How can a binder recognise a surface where acids, bases and exposed leucines lie side by side? Covering the leucines removes hydrocarbon from water, but also risks burying nearby charges without partners. That was the problem posed by a largely helical site on the Enkurin domain-containing protein of Stentor coeruleus.

The target sequence was: MNSRNREVKTFSNIPATRSSINRLETEVKKLRKELDSLIALKIYKPDEVRNTDAHAIEELRHLIETKESTILQLKLML

The starting binder, a nanobody of 121 residues, was: QVQLQESGGGLVQAGGSLRLSCTYSGQTDDIQYMGWFRQAPGKERETVATIYPLLGSTQYADAVKGRFTISRDNAKDTVYLEMNSLKPEDTAVYYCASRNRSNGGGDFDNWGQGTQVTVSS

Co-folded model of the target and the binder:
Amino acid sequence: MNSRNREVKTFSNIPATRSSINRLETEVKKLRKELDSLIALKIYKPDEVRNTDAHAIEELRHLIETKESTILQLKLML
Amino acid sequence: QVQLQESGGGLVQAGGSLRLSCTYSGQTDDIQYMGWFRQAPGKERETVATIYPLLGSTQYADAVKGRFTISRDNAKDTVYLEMNSLKPEDTAVYYCASRNRSNGGGDFDNWGQGTQVTVSS
């Protein structure tokens, strides 16, 4: 087993993986704020909820779940 | 605050095509929805098409489905309305509008000045 080659490969991958995690976490935070805004509309002004709002809520939930799964997978690679 | 400016209106023959543009500026991070609306003389303003910029999702009035397309170019801070197979009943002043996420309401908060579209038979 060439430990030097393995160490170089591990070192070169960690910054890129950490950068991807940070980007995704930032995206999730933005998406959750958007989702919270639409949920608040549904709670406080249900008469003003449009079909596009209901579709957006579902799209945001799915998108957040997908990104969170990717973050978990990337964190396991560290 | 968000500022909106429409352009691209004009006179076109029935069956023709036209593309409207809406440039937006200001606190554009607060925009939750954008849309095109129209008002013919003596009629109430009606929704034509909306886009959810964060998701890219779109909705259309039944009268324009299959003929009109709303799209966004984020690099140019512009929303478009591509209008094909135009009919005389599409004649109206067309308005661009946006809805802020921070206000918590369902109504569009910001409106452009409008651009005239006239479709001759």

Numbering runs sequentially along each chain, without an antibody scheme. Every structure here was computed, and every outcome came from a predicted interface score rather than a laboratory measurement.

The starting design, which served as the first lead, used all three binding loops. In CDR1, its Y33 lay against target T52 and D53. In CDR2, its Y52 hydrogen-bonded to target E34, while its L54 and L55 rested on the helices. In CDR3, its R99 and R101 formed salt bridges with target D53 and E34, respectively.

Round 1 combined Y52R in CDR2 with D107Y in CDR3, and ranked far worse. Binder Y52 had touched target E34, L38 and A56, whereas binder D107 had no steady partner. The variant could not be placed reliably on the target, so there were no new contacts to interpret, and neither edit could be blamed individually.

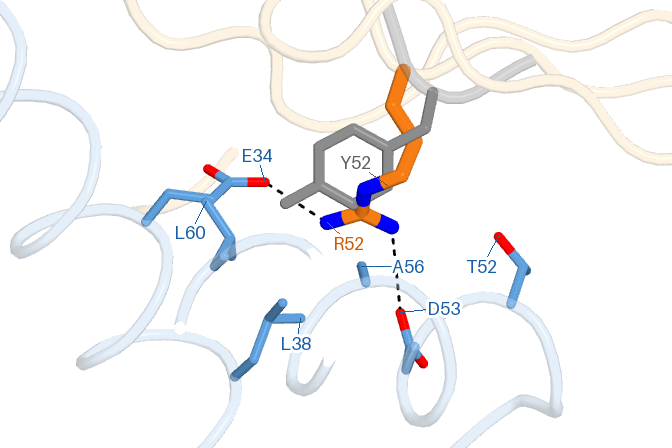
Y52R near target E34, L38, T52, D53 and A56, with the old side chain gray, the new one orange and target residues blue. These views use one predicted model apiece and draw its polar contacts as dashes; the text goes by what most predictions agree on, which may be fewer bonds.

Round 2 made the CDR1 edit Y33V, which ranked better. The tyrosine had hydrogen-bonded to the backbone of target T52 and D53 and to the D53 side chain, while valine made no lasting contact. However, binder Y52 left target E34 and formed hydrogen bonds with target T52, and binder Q32 traded its bond to E34 for contact with target L38. Removing one large ring seemingly let another settle more favorably. This variant became the current lead.

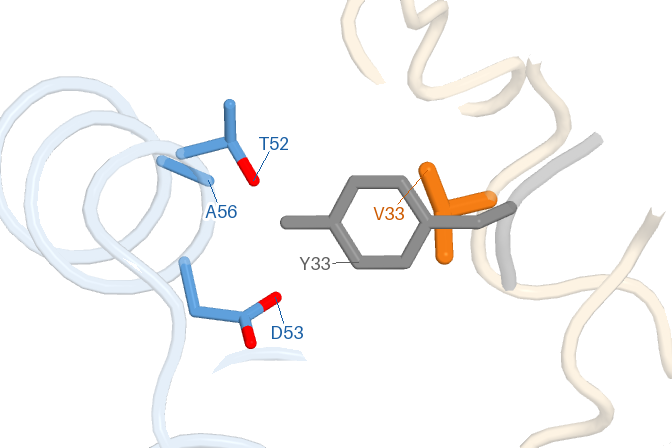
Y33V beside target T52, D53 and A56.

Round 3 tried P53R in CDR2, and the result was inferior by the score. Neither residue steadily touched the target, and the small shifts elsewhere did not explain the decline. Proline restricts the backbone, so it may have helped to shape the loop.

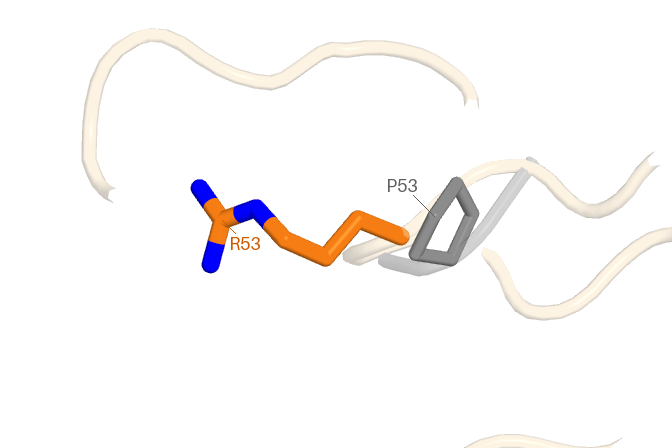
P53R, with no target residue close enough to be drawn.

In round 4, the CDR3 pair R101K and G106Y ranked far worse. Binder R101 had paired with target E34, and binder G106 had grazed target L41, E48 and R50. No dependable complex emerged. Lysine kept the charge but lacked arginine's broad hydrogen-bonding group, while tyrosine added considerable bulk; either could have mattered.

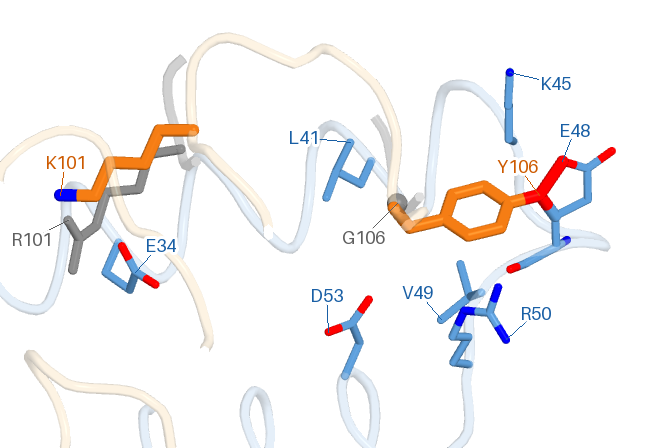
R101K and G106Y near target E34, L41, E48 and R50.

Round 5 joined G106L to D107R and was far inferior by the score. Binder D107 had sat near the like-charged target E48, so reversing its charge might have seemed attractive, yet the variant's placement was uncertain. Leucine may have crowded the space beside the glycine, or the new arginine may have been repelled by target R50.

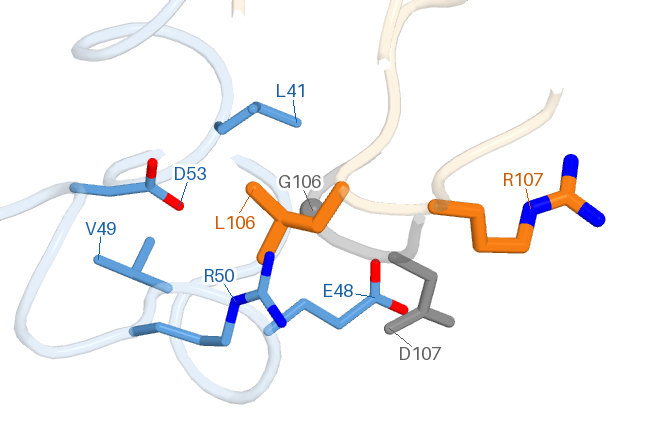
G106L and D107R near target L41, E48 and R50.

Round 6 brought two CDR2 edits, Y52V and Q59T, which together ranked far worse. Binder Y52 had hydrogen-bonded to target T52 and D53, and binder Q59 to target T52 and H55. Both replacements were shorter, and valine offered no side-chain hydrogen bonds. The model no longer settled on a credible arrangement.

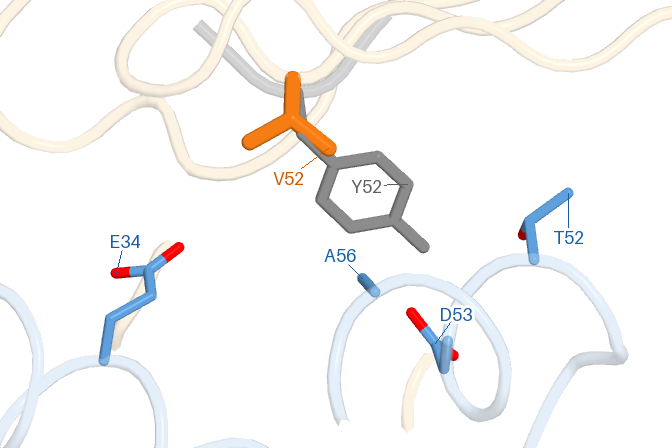
Y52V, laid onto the earlier design's pose, near target E34, T52, D53 and A56.

With T50L in CDR2 and G105F in CDR3, round 7 ranked about level with the current lead. Binder L50 made fuller contact with target T52, but binder F105 only brushed target L41. Meanwhile, binder Y52 and F108 lost packing against target T52 and R50, respectively. The added bulk apparently redistributed contact without a net gain, and the edits were not kept.

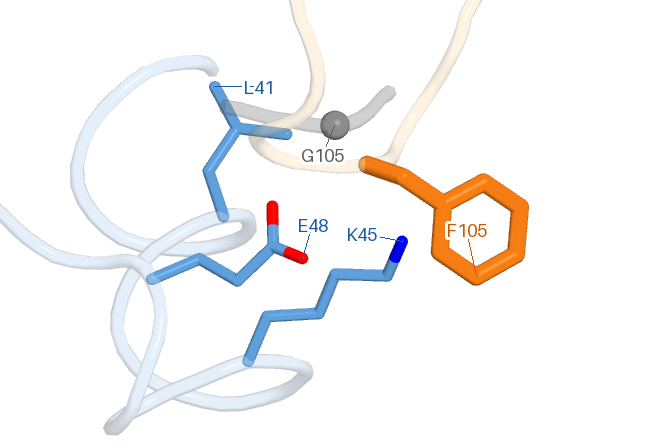
G105F near target L41, K45 and E48.

Round 8, with R101G and G106N, ranked far worse and gave no trustworthy pose. The first edit removed the side chain that bridged to target E34, and the second replaced a glycine lying close to the target. Their effects could not be separated.

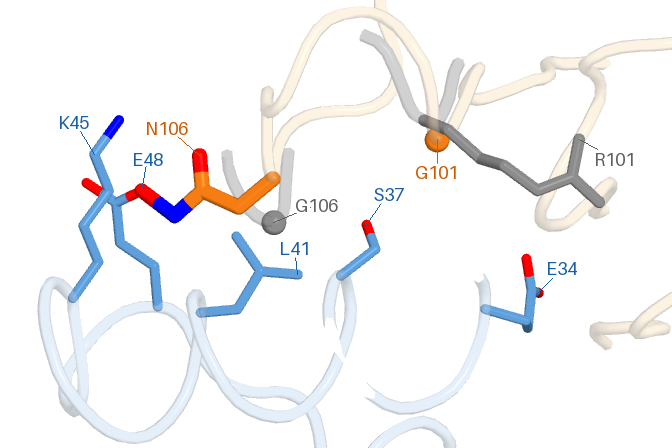
R101G and G106N near target E34, S37, L41 and E48.

Round 9 tested Q59T alone, and the ranking was essentially unchanged. Threonine still touched target T52 but gave up the glutamine's hydrogen bonds to target T52 and H55. Those bonds therefore seemed dispensable, which pointed to Y52V as the main liability in round 6. The current lead kept its glutamine.

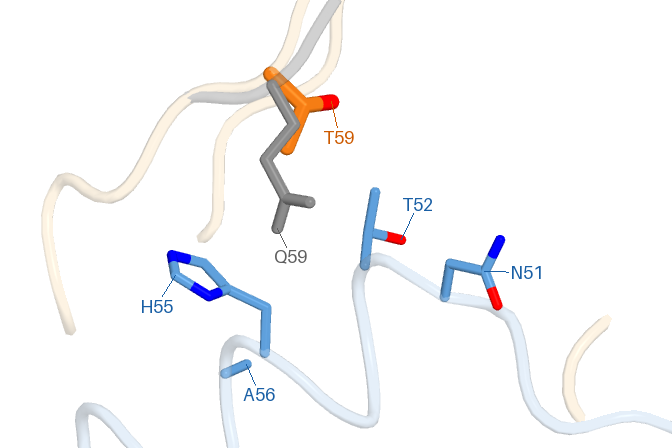
Q59T beside target N51, T52, H55 and A56.

The single edit of round 10, R101F, was far inferior by the score. Phenylalanine could not reproduce the salt bridge to target E34, and no reliable binding mode remained. Here the loss belonged to one position, suggesting that hydrophobic bulk was a poor substitute for arginine beside this acid.

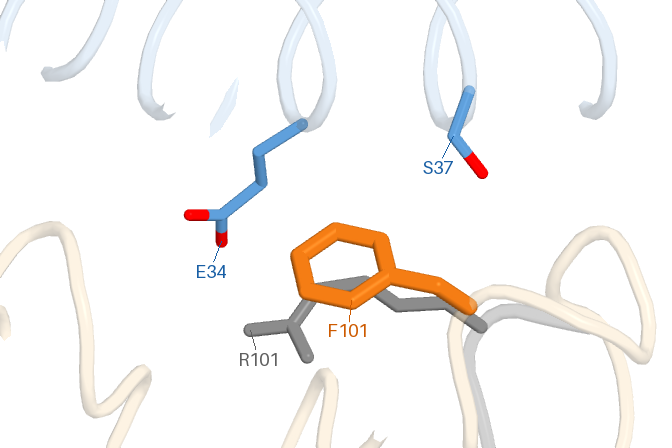
R101F near target E34 and S37.

Round 11 paired Q32I in CDR1 with Y52R, and ranked better. Isoleucine gave up the glutamine's hydrogen bond to target S37 and only skimmed that helix. Binder R52 retained the tyrosine's contacts with the target T52 backbone and A56, and formed a salt bridge with target D53, plausibly a good use of a long, charged hydrogen-bond donor. Both edits entered the current lead, with the credit undivided. Y52R had also appeared in round 1, but with Y33 still present and a different accompanying edit, so context evidently mattered.

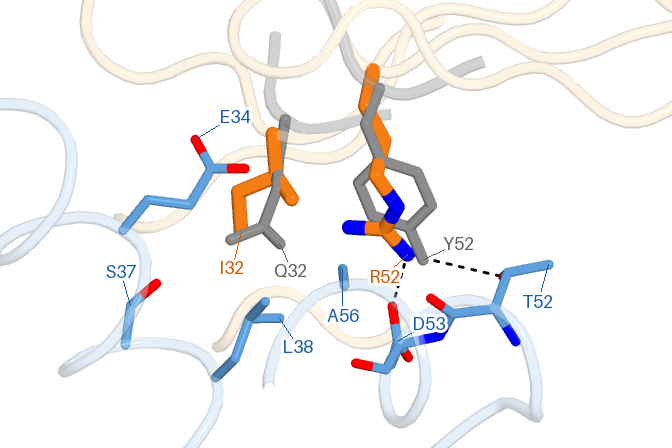
Q32I and Y52R near target E34, S37, L38, T52, D53 and A56.

In round 12, the CDR3 edit R99T ranked far worse. Binder R99 had formed a salt bridge with target D53 while lying against target R50, despite their like charges. With the short, neutral threonine, the complex became uncertain. The arginine's reach and charge probably outweighed any local repulsion.

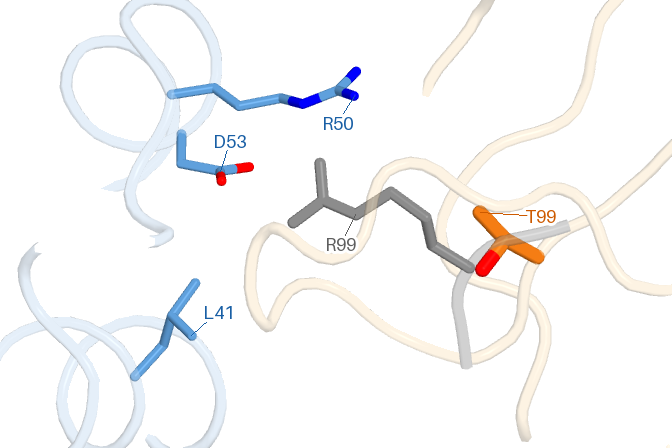
R99T near target L41, R50 and D53.

Round 13 combined N103D and D107Y in CDR3, and left the ranking about the same. Binder D103 lost a faint contact with target K45, while binder Y107 rested against target E48, replacing an encounter between two acids. Target E34 switched its salt bridge from binder R101 to binder R52, which may have offset the loss of the original pairing. Neither edit was retained.

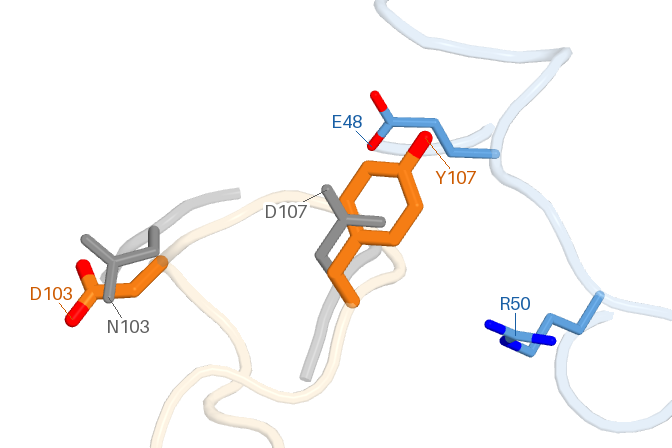
N103D and D107Y near target E48 and R50.

Round 14 introduced L55H and R99P, a combination far inferior by the score. Binder L55 had covered target A56, E59 and L60, a patch plausibly less suited to polar histidine. Proline removed the bridge from binder R99 to target D53 and constrained the backbone. No convincing pose was found, and losing the arginine might have sufficed.

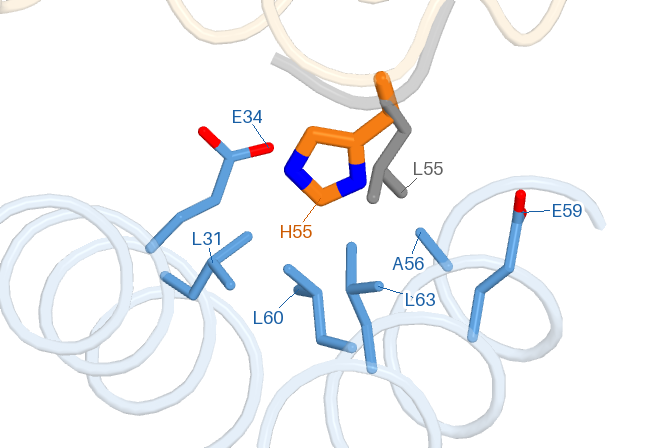
L55H, laid onto the earlier design's pose, near target A56, E59 and L60.

L54F and R99H, in round 15, ranked far worse. Binder L54 had fitted against target K30, L31 and E34, where a ring would need more room. Histidine, shorter and mostly neutral, was unlikely to replace arginine opposite target D53. With the pose unresolved, the cost of phenylalanine itself remained unknown.

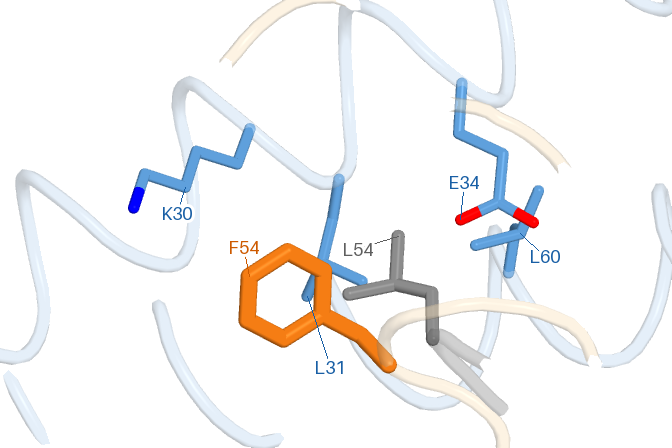
L54F near target K30, L31, E34 and L60.

Round 16 made R52I and L55V, and also ranked far worse, without a well-defined complex. Isoleucine could supply neither the salt bridge to target D53 nor the hydrogen bond to the target T52 backbone, and valine had less reach toward target L60. As in round 6, a branched hydrocarbon at binder position 52 accompanied a large loss, though again with a second edit.

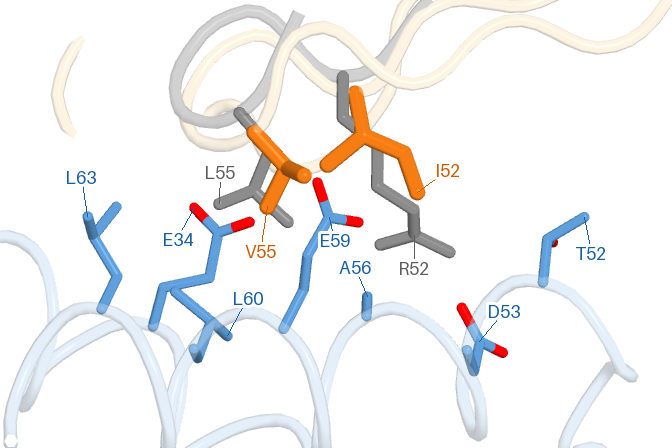
R52I and L55V, laid onto the earlier design's pose, near target T52, D53, A56 and L60.

Round 17 combined L54V in CDR2 with F108Y in CDR3, and was superior by the score. Valine kept contact with target K30 and E34 but released L31, and tyrosine, like phenylalanine, only grazed target R50. The gains lay elsewhere: binder D29 formed a salt bridge with target K33, binder R101 hydrogen-bonded to target S37, and the backbone of binder N103 bonded to target K45. A small repositioning may have allowed these contacts, though neither edit was isolated. Both passed into the current lead.

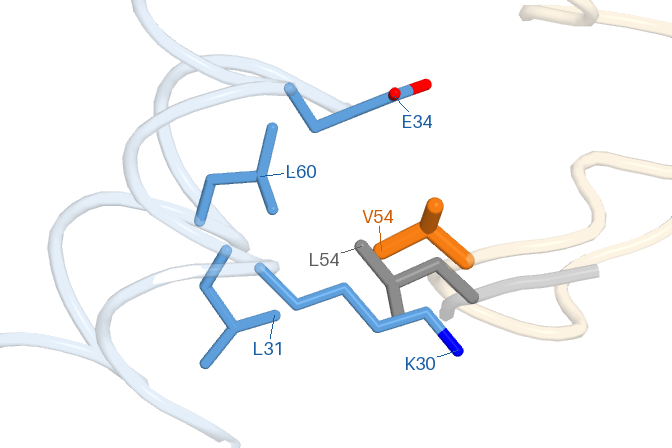
L54V near target K30, L31, E34 and L60.

In round 18, R101Y with G105D ranked far worse. Tyrosine lay against target S37, A40 and L41, abandoning the arginine's salt bridge to E34 and hydrogen bond to S37. Binder D105 gained a backbone hydrogen bond to target E48, and binder D107 a salt bridge with target R50, while binder N103 lost its bond to target K45. The new contacts apparently did not compensate, consistent with the aromatic replacement in round 10.

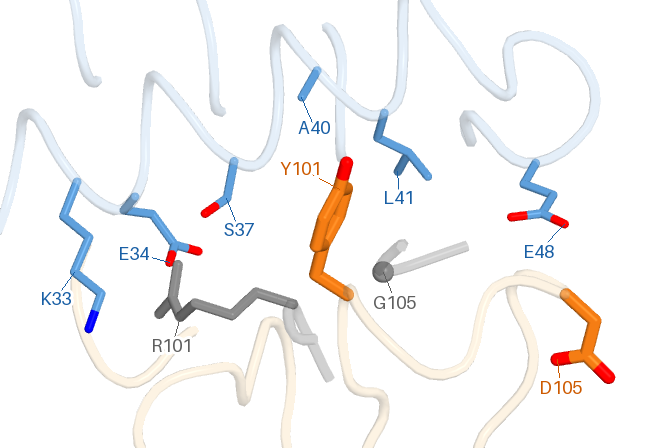
R101Y and G105D near target E34, S37, A40, L41 and E48.

Round 19 made R99Q and R101N, and the design was far inferior by the score. Both arginines' salt bridges disappeared and the binder adopted a different pose, with its Q99 hydrogen-bonded to target S37 and its N101 lacking a steady partner. Neutral amides seemed unable to hold the original arrangement.

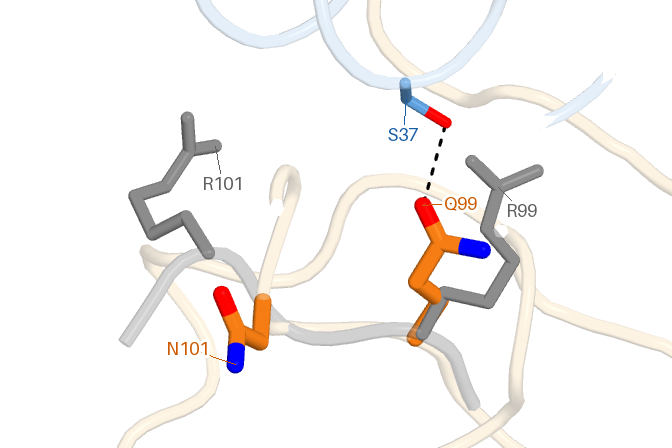
R99Q and R101N near target S37, with the old binder laid onto the new pose.

The best design overall came from round 17 and carried Q32I, Y33V, Y52R, L54V and F108Y. It ranked far better than the start, and its interface was predicted with confidence.

Its sequence was: QVQLQESGGGLVQAGGSLRLSCTYSGQTDDIIVMGWFRQAPGKERETVATIRPVLGSTQYADAVKGRFTISRDNAKDTVYLEMNSLKPEDTAVYYCASRNRSNGGGDYDNWGQGTQVTVSS

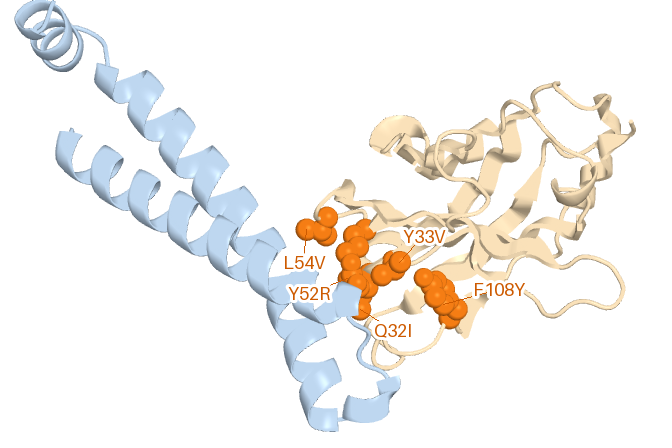
The whole final complex, with the target pale blue, the binder pale orange and side chains that differ from the start as orange spheres.

For this target, the predictions favored long, positively charged side chains facing the acids: binder R99 and R52 at target D53, and binder R101 at target E34. The evidence was firmest at positions 99 and 101, where single replacements caused large losses. Position 52 also accommodated tyrosine, suggesting a need for reach and hydrogen bonding. Beside these polar contacts, the preferred design placed modest aliphatic residues, binder V54 and L55, against the helices, and gained a salt bridge from binder D29 to target K33.

The predictions also favored valine over tyrosine at binder position 33, and proline over arginine at 53. Glycine remained the cautious choice at binder position 106, whose backbone bonded to target R50, although it was only ever replaced alongside another edit. What they argued against was removing the two CDR3 arginines, putting a branched hydrocarbon at binder position 52, or adding bulk on the assumption that more contact would mean tighter predicted binding.